# An antibody Fv against the TRAM domain of RimO

The starting design was a 238-residue antibody Fv set against a largely acidic surface of strands and loops on its target, the TRAM domain of the ribosomal protein uS12 methylthiotransferase RimO from Chlorobium phaeobacteroides. Every structure and binding outcome described here was predicted by computation, and none was measured.

Target: RALEEKALKVLVEEVEDNLAFARTEYDAPEVDNECVLDTAGIDIRPGDFCMATIEESSAYELVGRIKN

Starting design: VH: EVQLLESGGGLVQPGGSLRLSCAASGFTFSDHSMSWVRQAPGKGLEWVSSIFVIKGRTYYADSVKGRFTISRDNSKNTLYLQMNSLRAEDTAVYYCAREPKYSRNDPDGFEVWGQGTTVTVSS VL: QAVLTQPASLSASPGASASLTCTLRSGFDVGDHIVYWYQQKPGSPPQYLLRYYTDSNKQQGSGVPSRFSGSKDASANAGILLISGLQSEDEADYYCMILDLTSKVFGGGTKLTVL

Predicted structure:
């Protein structure tokens, strides 16, 4: 919950439907939390860095939205 | 001919379980995300669950989370919905729906629907 | 939670136009969402009509007549389905939908009567 409403920089790994699946740039690859991000109609591609706002969190998953 | 055919509906008591099936034909089933959408008698459409292609990720409406499980068997071209701990408000026609083939930056809506299978939860 | 609100019913005459609204709850911006539209006739499953994001990013469903079109009214925070040249077969229930986070959100539907 502490990460909710905070902007994070993420690396997008996959895109499917309206969702981008990403990891934060600050975590070690072996322990990165998966970010599930609504692209909000923005053109997002695997390999992009983008900023995201987190709205929900759990032990291993953050859910949020891509920011312009 | 693209077809989706739901089965497994019926009358069940509260707290009971049912497993719905959706048989797919006429397209490459494994290339498509799939969803269940339900409609209570005289009511509107409600999304229930989706299963994605990449890594088979699954998502659920809050109303069914923890009680329903979506799954698929690509070798049988079949989508499933396991419904446990059924409640009266789960009474509905359940449709399976095919999402378009994955498309970067242009997600499409539900283009193909089955005819539905009816689930009635009543004591 | 995103919520889409549609009027319960709408009536219009044959040959006229109907404008069906799909209002997104305050706190969400319709400009950030693709709005999907479905038609449902009694006893049948829904059928996909079209989707609208912007004038340069929209899609007509297969076989859907061009008299069906989508747009947005930003000041009302709403998606719009316009049906021009109304025909008796356009009498149906119409649902809007958006994708929001991991969820798919339908409006409550509008029953269109052509009389």
């Amino acid at each position: 919950r502490a990460l909710e409403e905070k902007a994070l920089k993420v690396l997008v790994e996959e895109v499917e439907d309206n969702l981008a699946f990403a990891r934060t740039e600050y975590d070690a690859p072996e322990v990165d939390n998966e970010c599930v991000l609504d692209t909000a109609g923005i053109d997002i591609r695997p390999g992009d860095f983008c900023m995201a706002t987190i709205e929900e969190s759990s032990a291993y998953e953050l859910v949020g939205r891509i920011k312009n | 001919e693209v077809q989706l055919l739901e089965s497994g509906g019926g009358l069940v008591q509260p707290g009971g379980s049912l497993r719905l099936s959706c048989a797919a034909s006429g397209f490459t089933f494994s290339d498509h995300s799939m969803s269940w959408v339900r409609q209570a008698p005289g009511k509107g459409l409600e999304w229930v669950s989706s299963i994605f292609v990449i890594k088979g990720r699954t998502y659920y409406a809050d109303s069914v989370k923890g009680r329903f499980t979506i799954s698929r068997d690509n070798s049988k071209n079949t989508l499933y919905l396991q419904m446990n701990s059924l409640r009266a408000e789960d009474t509905a026609v359940y449709y399976c729906a095919r999402e378009p083939k994955y498309s970067r930056n242009d997600p499409d809506g539900f283009e193909v629907w089955g005819q539905g299978t009816t689930v009635t939860v009543s004591s | 939670q995103a919520v889409l609100t549609q009027p319960a019913s709408l009536s219009a005459s044959p040959g006229a136009s109907a404008s069906l609204t799909c209002t997104l709850r305050s706190g969400f911006d319709v400009g950030d969402h693709i709005v999907y539209w479905y038609q449902q006739k009694p006893g049948s499953p829904p059928q996909y009509l079209l989707r609208y994001y912007t004038d340069s990013n929209k899609q007509q469903g297969s076989g859907v007549p061009s008299r069906f079109s989508g747009s947005k009214d930003a000041s009302a925070n709403a998606g719009i389905l316009l049906i021009s040249g109304l025909q008796s077969e356009d009498e149906a229930d119409y649902y809007c939908m958006i994708l929001d986070l991991t969820s798919k959100v339908f409006g409550g539907g509008t029953k269109l009567t052509v009389l």

Binder residues carry H: for the heavy chain or L: for the light, and target residues have no prefix. Numbering is sequential along each chain.

CDR-H2 covered the target's strands, with H:F52 lying against E16, D17, L19 and F21, and H:K55 and H:R57 pairing with glutamates. CDR-H3 reached from V15 and D17 across to D43. In CDR-L3, H:E99's neighbour across the interface, D17, met L:K104, while L:L101 rested on V63, G64 and R65.

## 1. H:D108→G

The first edit replaced a CDR-H3 aspartate that had no lasting contact with the target. Given H:D108→G, the variant was expected to surpass the starting design in binding, and it became the parent, the design on which further edits were made.

The glycine only grazed D17. Removing a negative charge near that aspartate probably helped, although glycine's backbone freedom may also have let the loop settle.

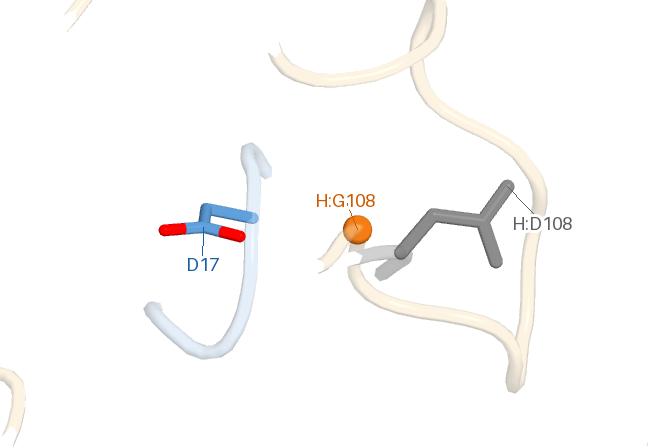
H:D108→G beside target D17, with the old side chain in gray, the new residue in orange and the target in blue. Throughout, dashed lines are the polar contacts of just the one model drawn; a bond that most other predictions lack is treated as absent in the text.

## 2. H:P107→R

The adjacent proline lay against D17 and N18. H:P107→R could be thought of as a neutral edit for predicted binding, and the parent was kept.

Arginine hydrogen-bonded to T39 and the backbone of I42, but H:K55 lost its packing and salt bridge with E14. The gains and losses may have cancelled.

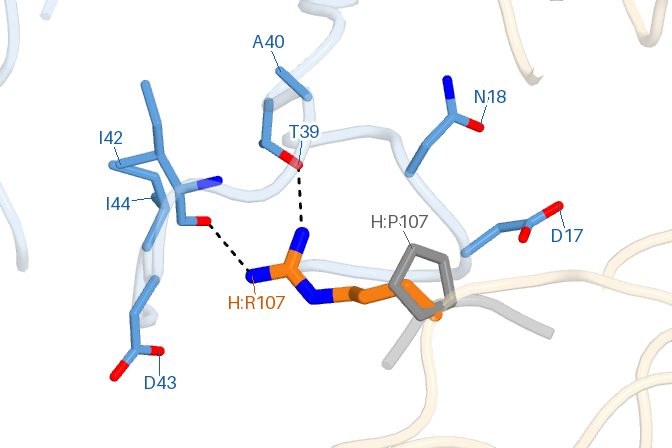
H:P107→R among target D17, N18, T39 and I42.

## 3. H:Y102→N

This CDR-H3 tyrosine covered V15 and E16. Against the target, the H:Y102→N variant was predicted to perform on par with the parent, and it was not retained.

Asparagine kept only the E16 contact, while H:I54 gained packing on E14 and L:I34 on G41. The aromatic ring appeared dispensable in this setting.

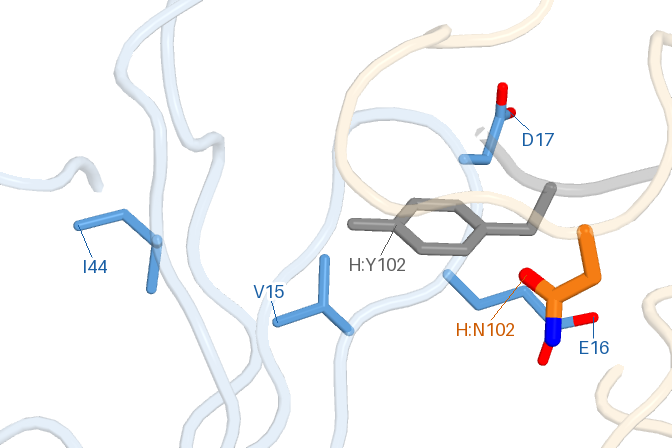
H:Y102→N near target V15, E16, D17 and I44.

## 4. H:N105→K

H:N105, also in CDR-H3, only brushed D43 in the parent. The H:N105→K mutant was classed as neutral in computed affinity, leaving the parent unchanged.

Lysine formed no salt bridge with D43 and instead sat near the positive R45, while H:Y102 slipped off E16. Even on an acidic target, an added positive charge seemingly needed a well-placed partner.

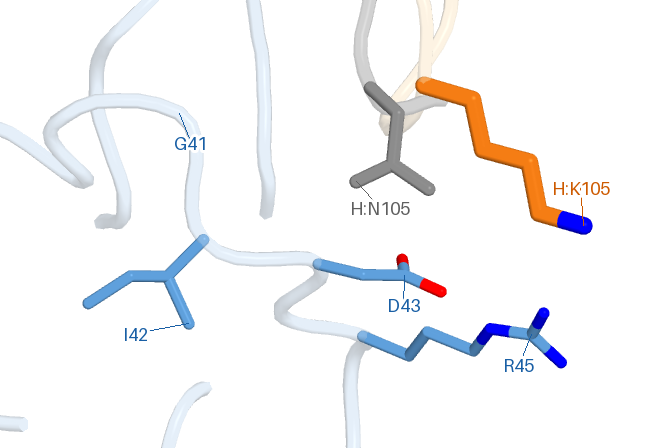
H:N105→K beside target G41, I42, D43 and R45.

## 5. L:L99→N

This CDR-L3 leucine rested against N18. When its binding was assessed, the L:L99→N variant was predicted to hold the target slightly more strongly, and it became the parent.

Asparagine still packed against N18, while H:P107 eased away from it. A polar amide may suit that polar neighbour better than leucine does, but no new hydrogen bond explained the small gain.

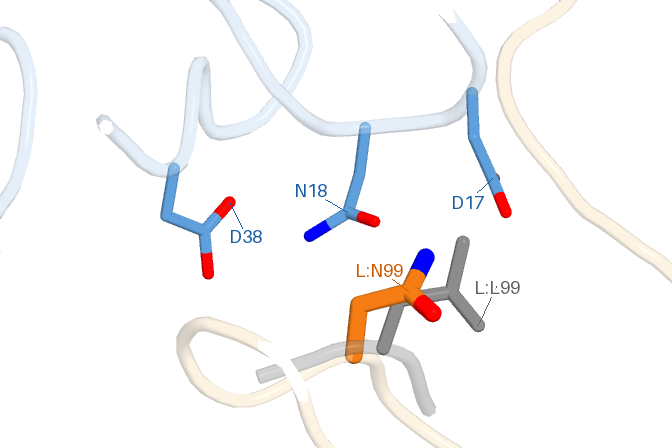
L:L99→N with target D17, N18 and D38.

## 6. H:K55→R, H:R57→H and H:Y59→L

In CDR-H2, H:K55 paired with E14, H:R57 bridged E14 and E34 while leaning on F21, and H:Y59 touched L19. Given these three edits, the variant was expected to fall short of the parent in binding, and it was set aside.

H:R55 formed salt bridges with E13, E14 and E34. H:H57 stayed on F21 without the arginine's salt bridges, and H:L59 stayed on L19. The smaller side chains may have fitted less closely, but the contacts did not clearly explain the loss, and no edit could be singled out.

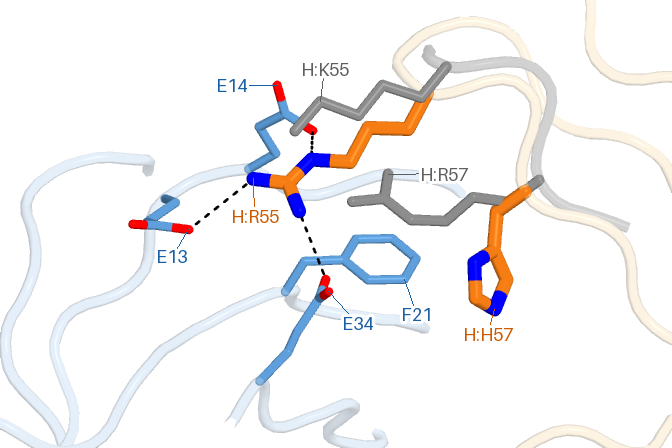
H:K55→R and H:R57→H facing target E13, E14, F21 and E34.

## 7. H:N105→G, L:F28→I and L:D100→F

H:N105 skimmed D43, and L:F28 in CDR-L1 skimmed R65. L:D100 in CDR-L3 made a salt bridge with R65 while lying near the like-charged D38. Together the edits amounted to a slight downgrade in predicted binding, so the parent stood.

H:G105 and L:I28 made no steady contact, and L:F100 scarcely reached D38. Losing the aspartate's salt bridge may have cost something, perhaps softened by L:D32 pairing with R65 in its place.

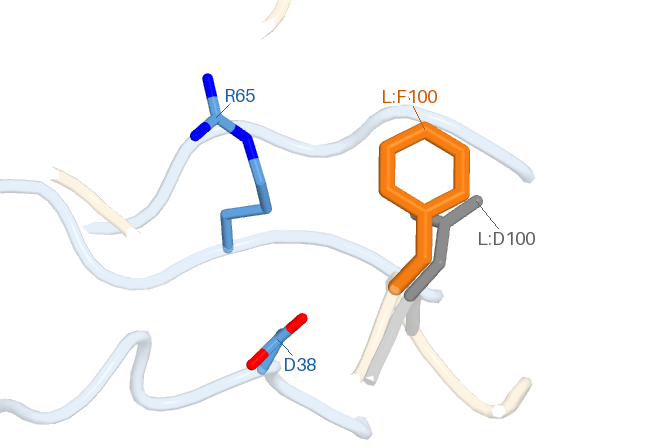
L:D100→F beside target D38 and R65.

## 8. H:R57→Y, H:N105→R and L:F28→E

H:R57 engaged E14, E34 and F21, whereas H:N105 and L:F28 had only glancing contact with D43 and R65, respectively. Against the target, the triple variant performed on par with the parent in the predictions and was not carried forward.

H:Y57 lay on F21 and hydrogen-bonded to E34. H:R105 touched P46 near the like-charged R45, and L:E28 paired with R65. The salt bridges from heavy positions 55 and 57 disappeared, so either they mattered little or the new contacts compensated.

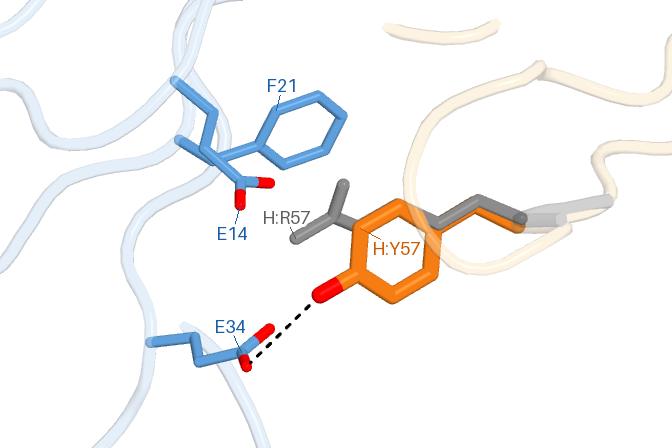
H:R57→Y with target E14, F21 and E34.

## 9. H:P107→R

This edit recurred on the parent carrying L:N99, in which the proline only lightly touched D17 and N18. The mutant's predicted class was affinity-neutral, and the parent remained.

Arginine hydrogen-bonded to T39 and the backbones of A40 and I42. However, L:Y53 lost its own bond to A40 and H:Y102 left V15, suggesting an exchange of contacts with little net benefit.

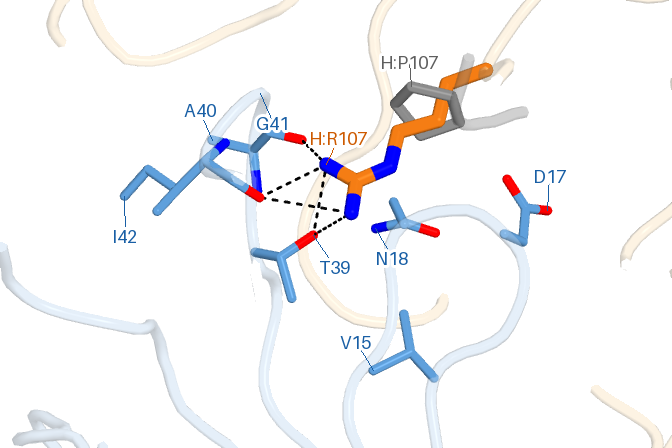
H:P107→R among target D17, N18, T39, A40 and I42.

## 10. H:Y102→S, H:P107→Q and L:L101→Y

H:Y102 covered V15 and E16, and H:P107 grazed D17 and N18. L:L101 sat on V63, G64 and R65, with its backbone bonded to N18 and D38. Assessed for binding, the variant was predicted to hold the target less strongly than the parent and was dropped.

H:S102 kept only E16, while H:Q107 bonded to T39 and the N18 backbone. L:Y101 preserved the backbone bonds and added hydrogen bonds to E55 and R65, but L:D100 lost its salt bridge with R65. Since other substitutions at the two heavy positions had been neutral, the bulky tyrosine was a plausible cause, though it was never tested alone.

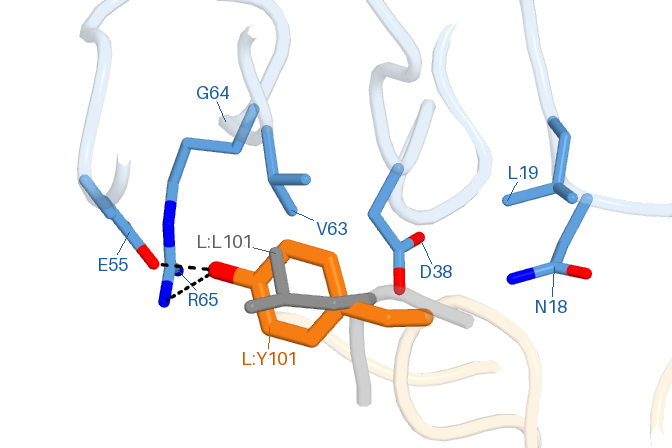
L:L101→Y with target N18, D38, E55, V63, G64 and R65.

## 11. L:N99→H

The asparagine from trial 5 lay against N18. Given L:N99→H, the variant was expected to equal the parent in binding, and asparagine was kept.

Histidine held the same contact. Elsewhere H:N105 gained bonds to D43 and the I44 backbone, while H:Y102 left V15. The result was consistent with a mild preference for a polar side chain beside N18.

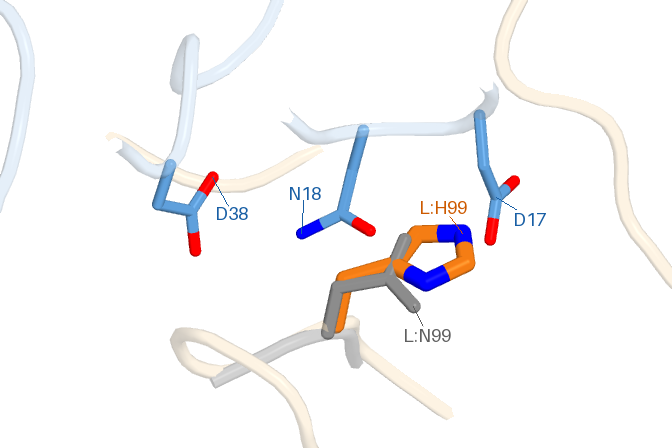
L:N99→H near target D17, N18 and D38.

## 12. H:F52→Y, L:Y53→S and L:T102→L

H:F52 contacted E16, D17, L19 and F21. L:Y53 in CDR-L2 covered A40 and G41 and bonded to the A40 backbone, while L:T102 in CDR-L3 brushed L19 and V36. The set could be regarded as a downgrade to modelled binding, and the parent was retained.

H:Y52 gained a hydrogen bond to D17 but lost F21. L:S53 hardly reached G41, whereas L:L102 packed against L19, V36 and V63. H:K55 and H:R57 lost their salt bridges. A disturbed CDR-H2 or the missing light-chain ring could each have outweighed the added packing.

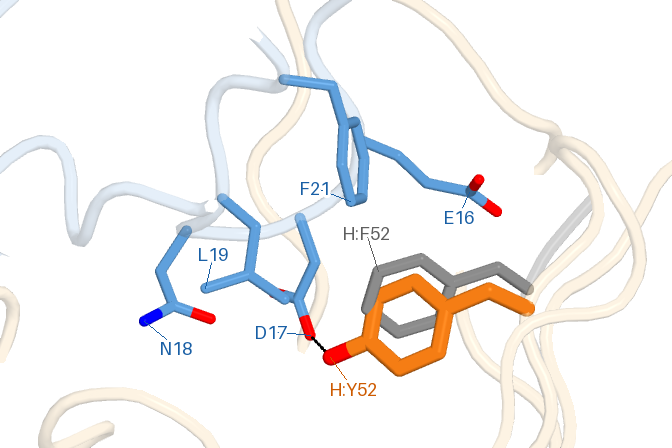
H:F52→Y against target E16, D17, N18, L19 and F21.

## 13. H:E99→L, H:P107→R and H:G109→Y

Within CDR-H3, H:E99 held its negative charge close to D17, H:P107 skimmed D17 and N18, and H:G109 had no stable target contact. The triple mutant was classed as affinity-enhancing in the predictions and became the parent.

H:L99 packed against D17, and H:Y109 just reached it. H:R107 lay along V15 and D17, bonding to T39 and the backbones of D17 and I42. Relief of repulsion at D17 was a likely contributor, echoing trial 1. Arginine alone had twice been neutral, so the gain seemed to require at least one of its companion edits.

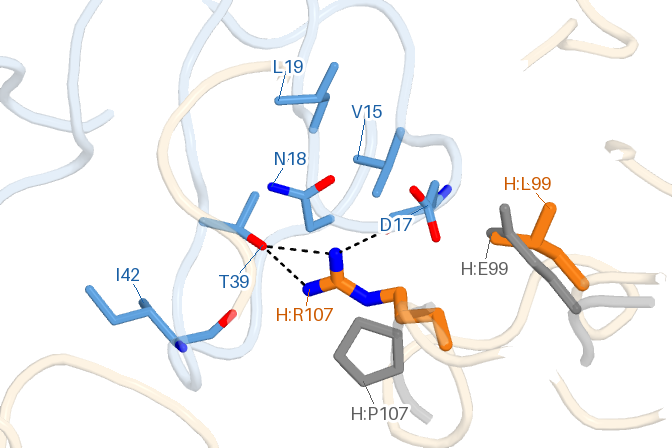
H:P107→R and H:E99→L among target V15, D17, T39 and I42.

## 14. H:I54→R

This CDR-H2 isoleucine touched E14 and E16, and its backbone hydrogen-bonded to E16. In the assessment of binding, the H:I54→R variant was predicted to hold the target about as strongly as the parent, which was kept.

Arginine retained the backbone bond and the E14 packing but formed no salt bridge. The position probably contributed mainly through its backbone.

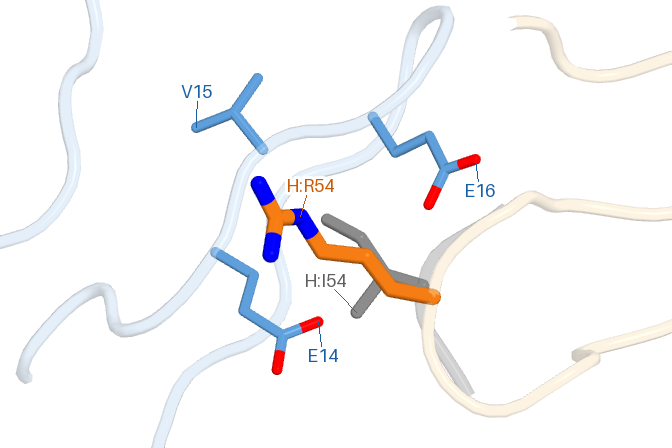
H:I54→R beside target E14, V15 and E16.

## The final design and what the target wants

The best design came from trial 13. It carried H:E99→L, H:P107→R, H:D108→G, H:G109→Y and L:L99→N, and was predicted to bind far better than the start, with a confidently modelled interface.

Final design: VH: EVQLLESGGGLVQPGGSLRLSCAASGFTFSDHSMSWVRQAPGKGLEWVSSIFVIKGRTYYADSVKGRFTISRDNSKNTLYLQMNSLRAEDTAVYYCARLPKYSRNDRGYFEVWGQGTTVTVSS VL: QAVLTQPASLSASPGASASLTCTLRSGFDVGDHIVYWYQQKPGSPPQYLLRYYTDSNKQQGSGVPSRFSGSKDASANAGILLISGLQSEDEADYYCMINDLTSKVFGGGTKLTVL

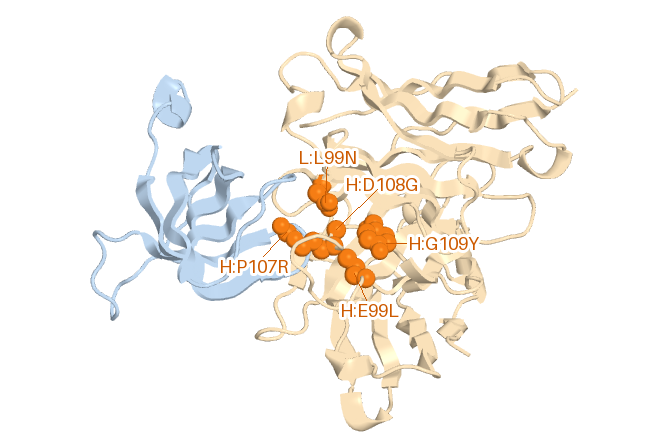
The final complex, with the target in pale blue, the binder in pale orange and side chains that differ from the start as orange spheres.

The predictions favored a CDR-H3 without acidic side chains near D17. Glycine suited H:108, and in the final design its backbone bonded to D17, which also paired with L:K104. Leucine at H:99, arginine at H:107 and tyrosine at H:109 were favored as a group.

On either side, the favored interface kept phenylalanine at H:52 over L19 and F21, and leucine at L:101 over V63, G64 and R65. H:S33 and the backbones of H:V53 and H:I54 held E16. Basic residues at H:55 and H:57 faced the glutamates, tyrosines at H:59 and L:53 covered L19 and G41, and L:D100 met R65. A polar residue at L:99 was slightly preferred beside N18.

The predictions disfavored combinations that enlarged H:F52 or L:L101, trimmed those tyrosines or removed the charge of L:D100, although none of these edits was isolated. They also gave no reward for simply adding positive charge or hydrogen bonds. What they favored most was removing like charge around D17 while preserving the packing on both sides of it.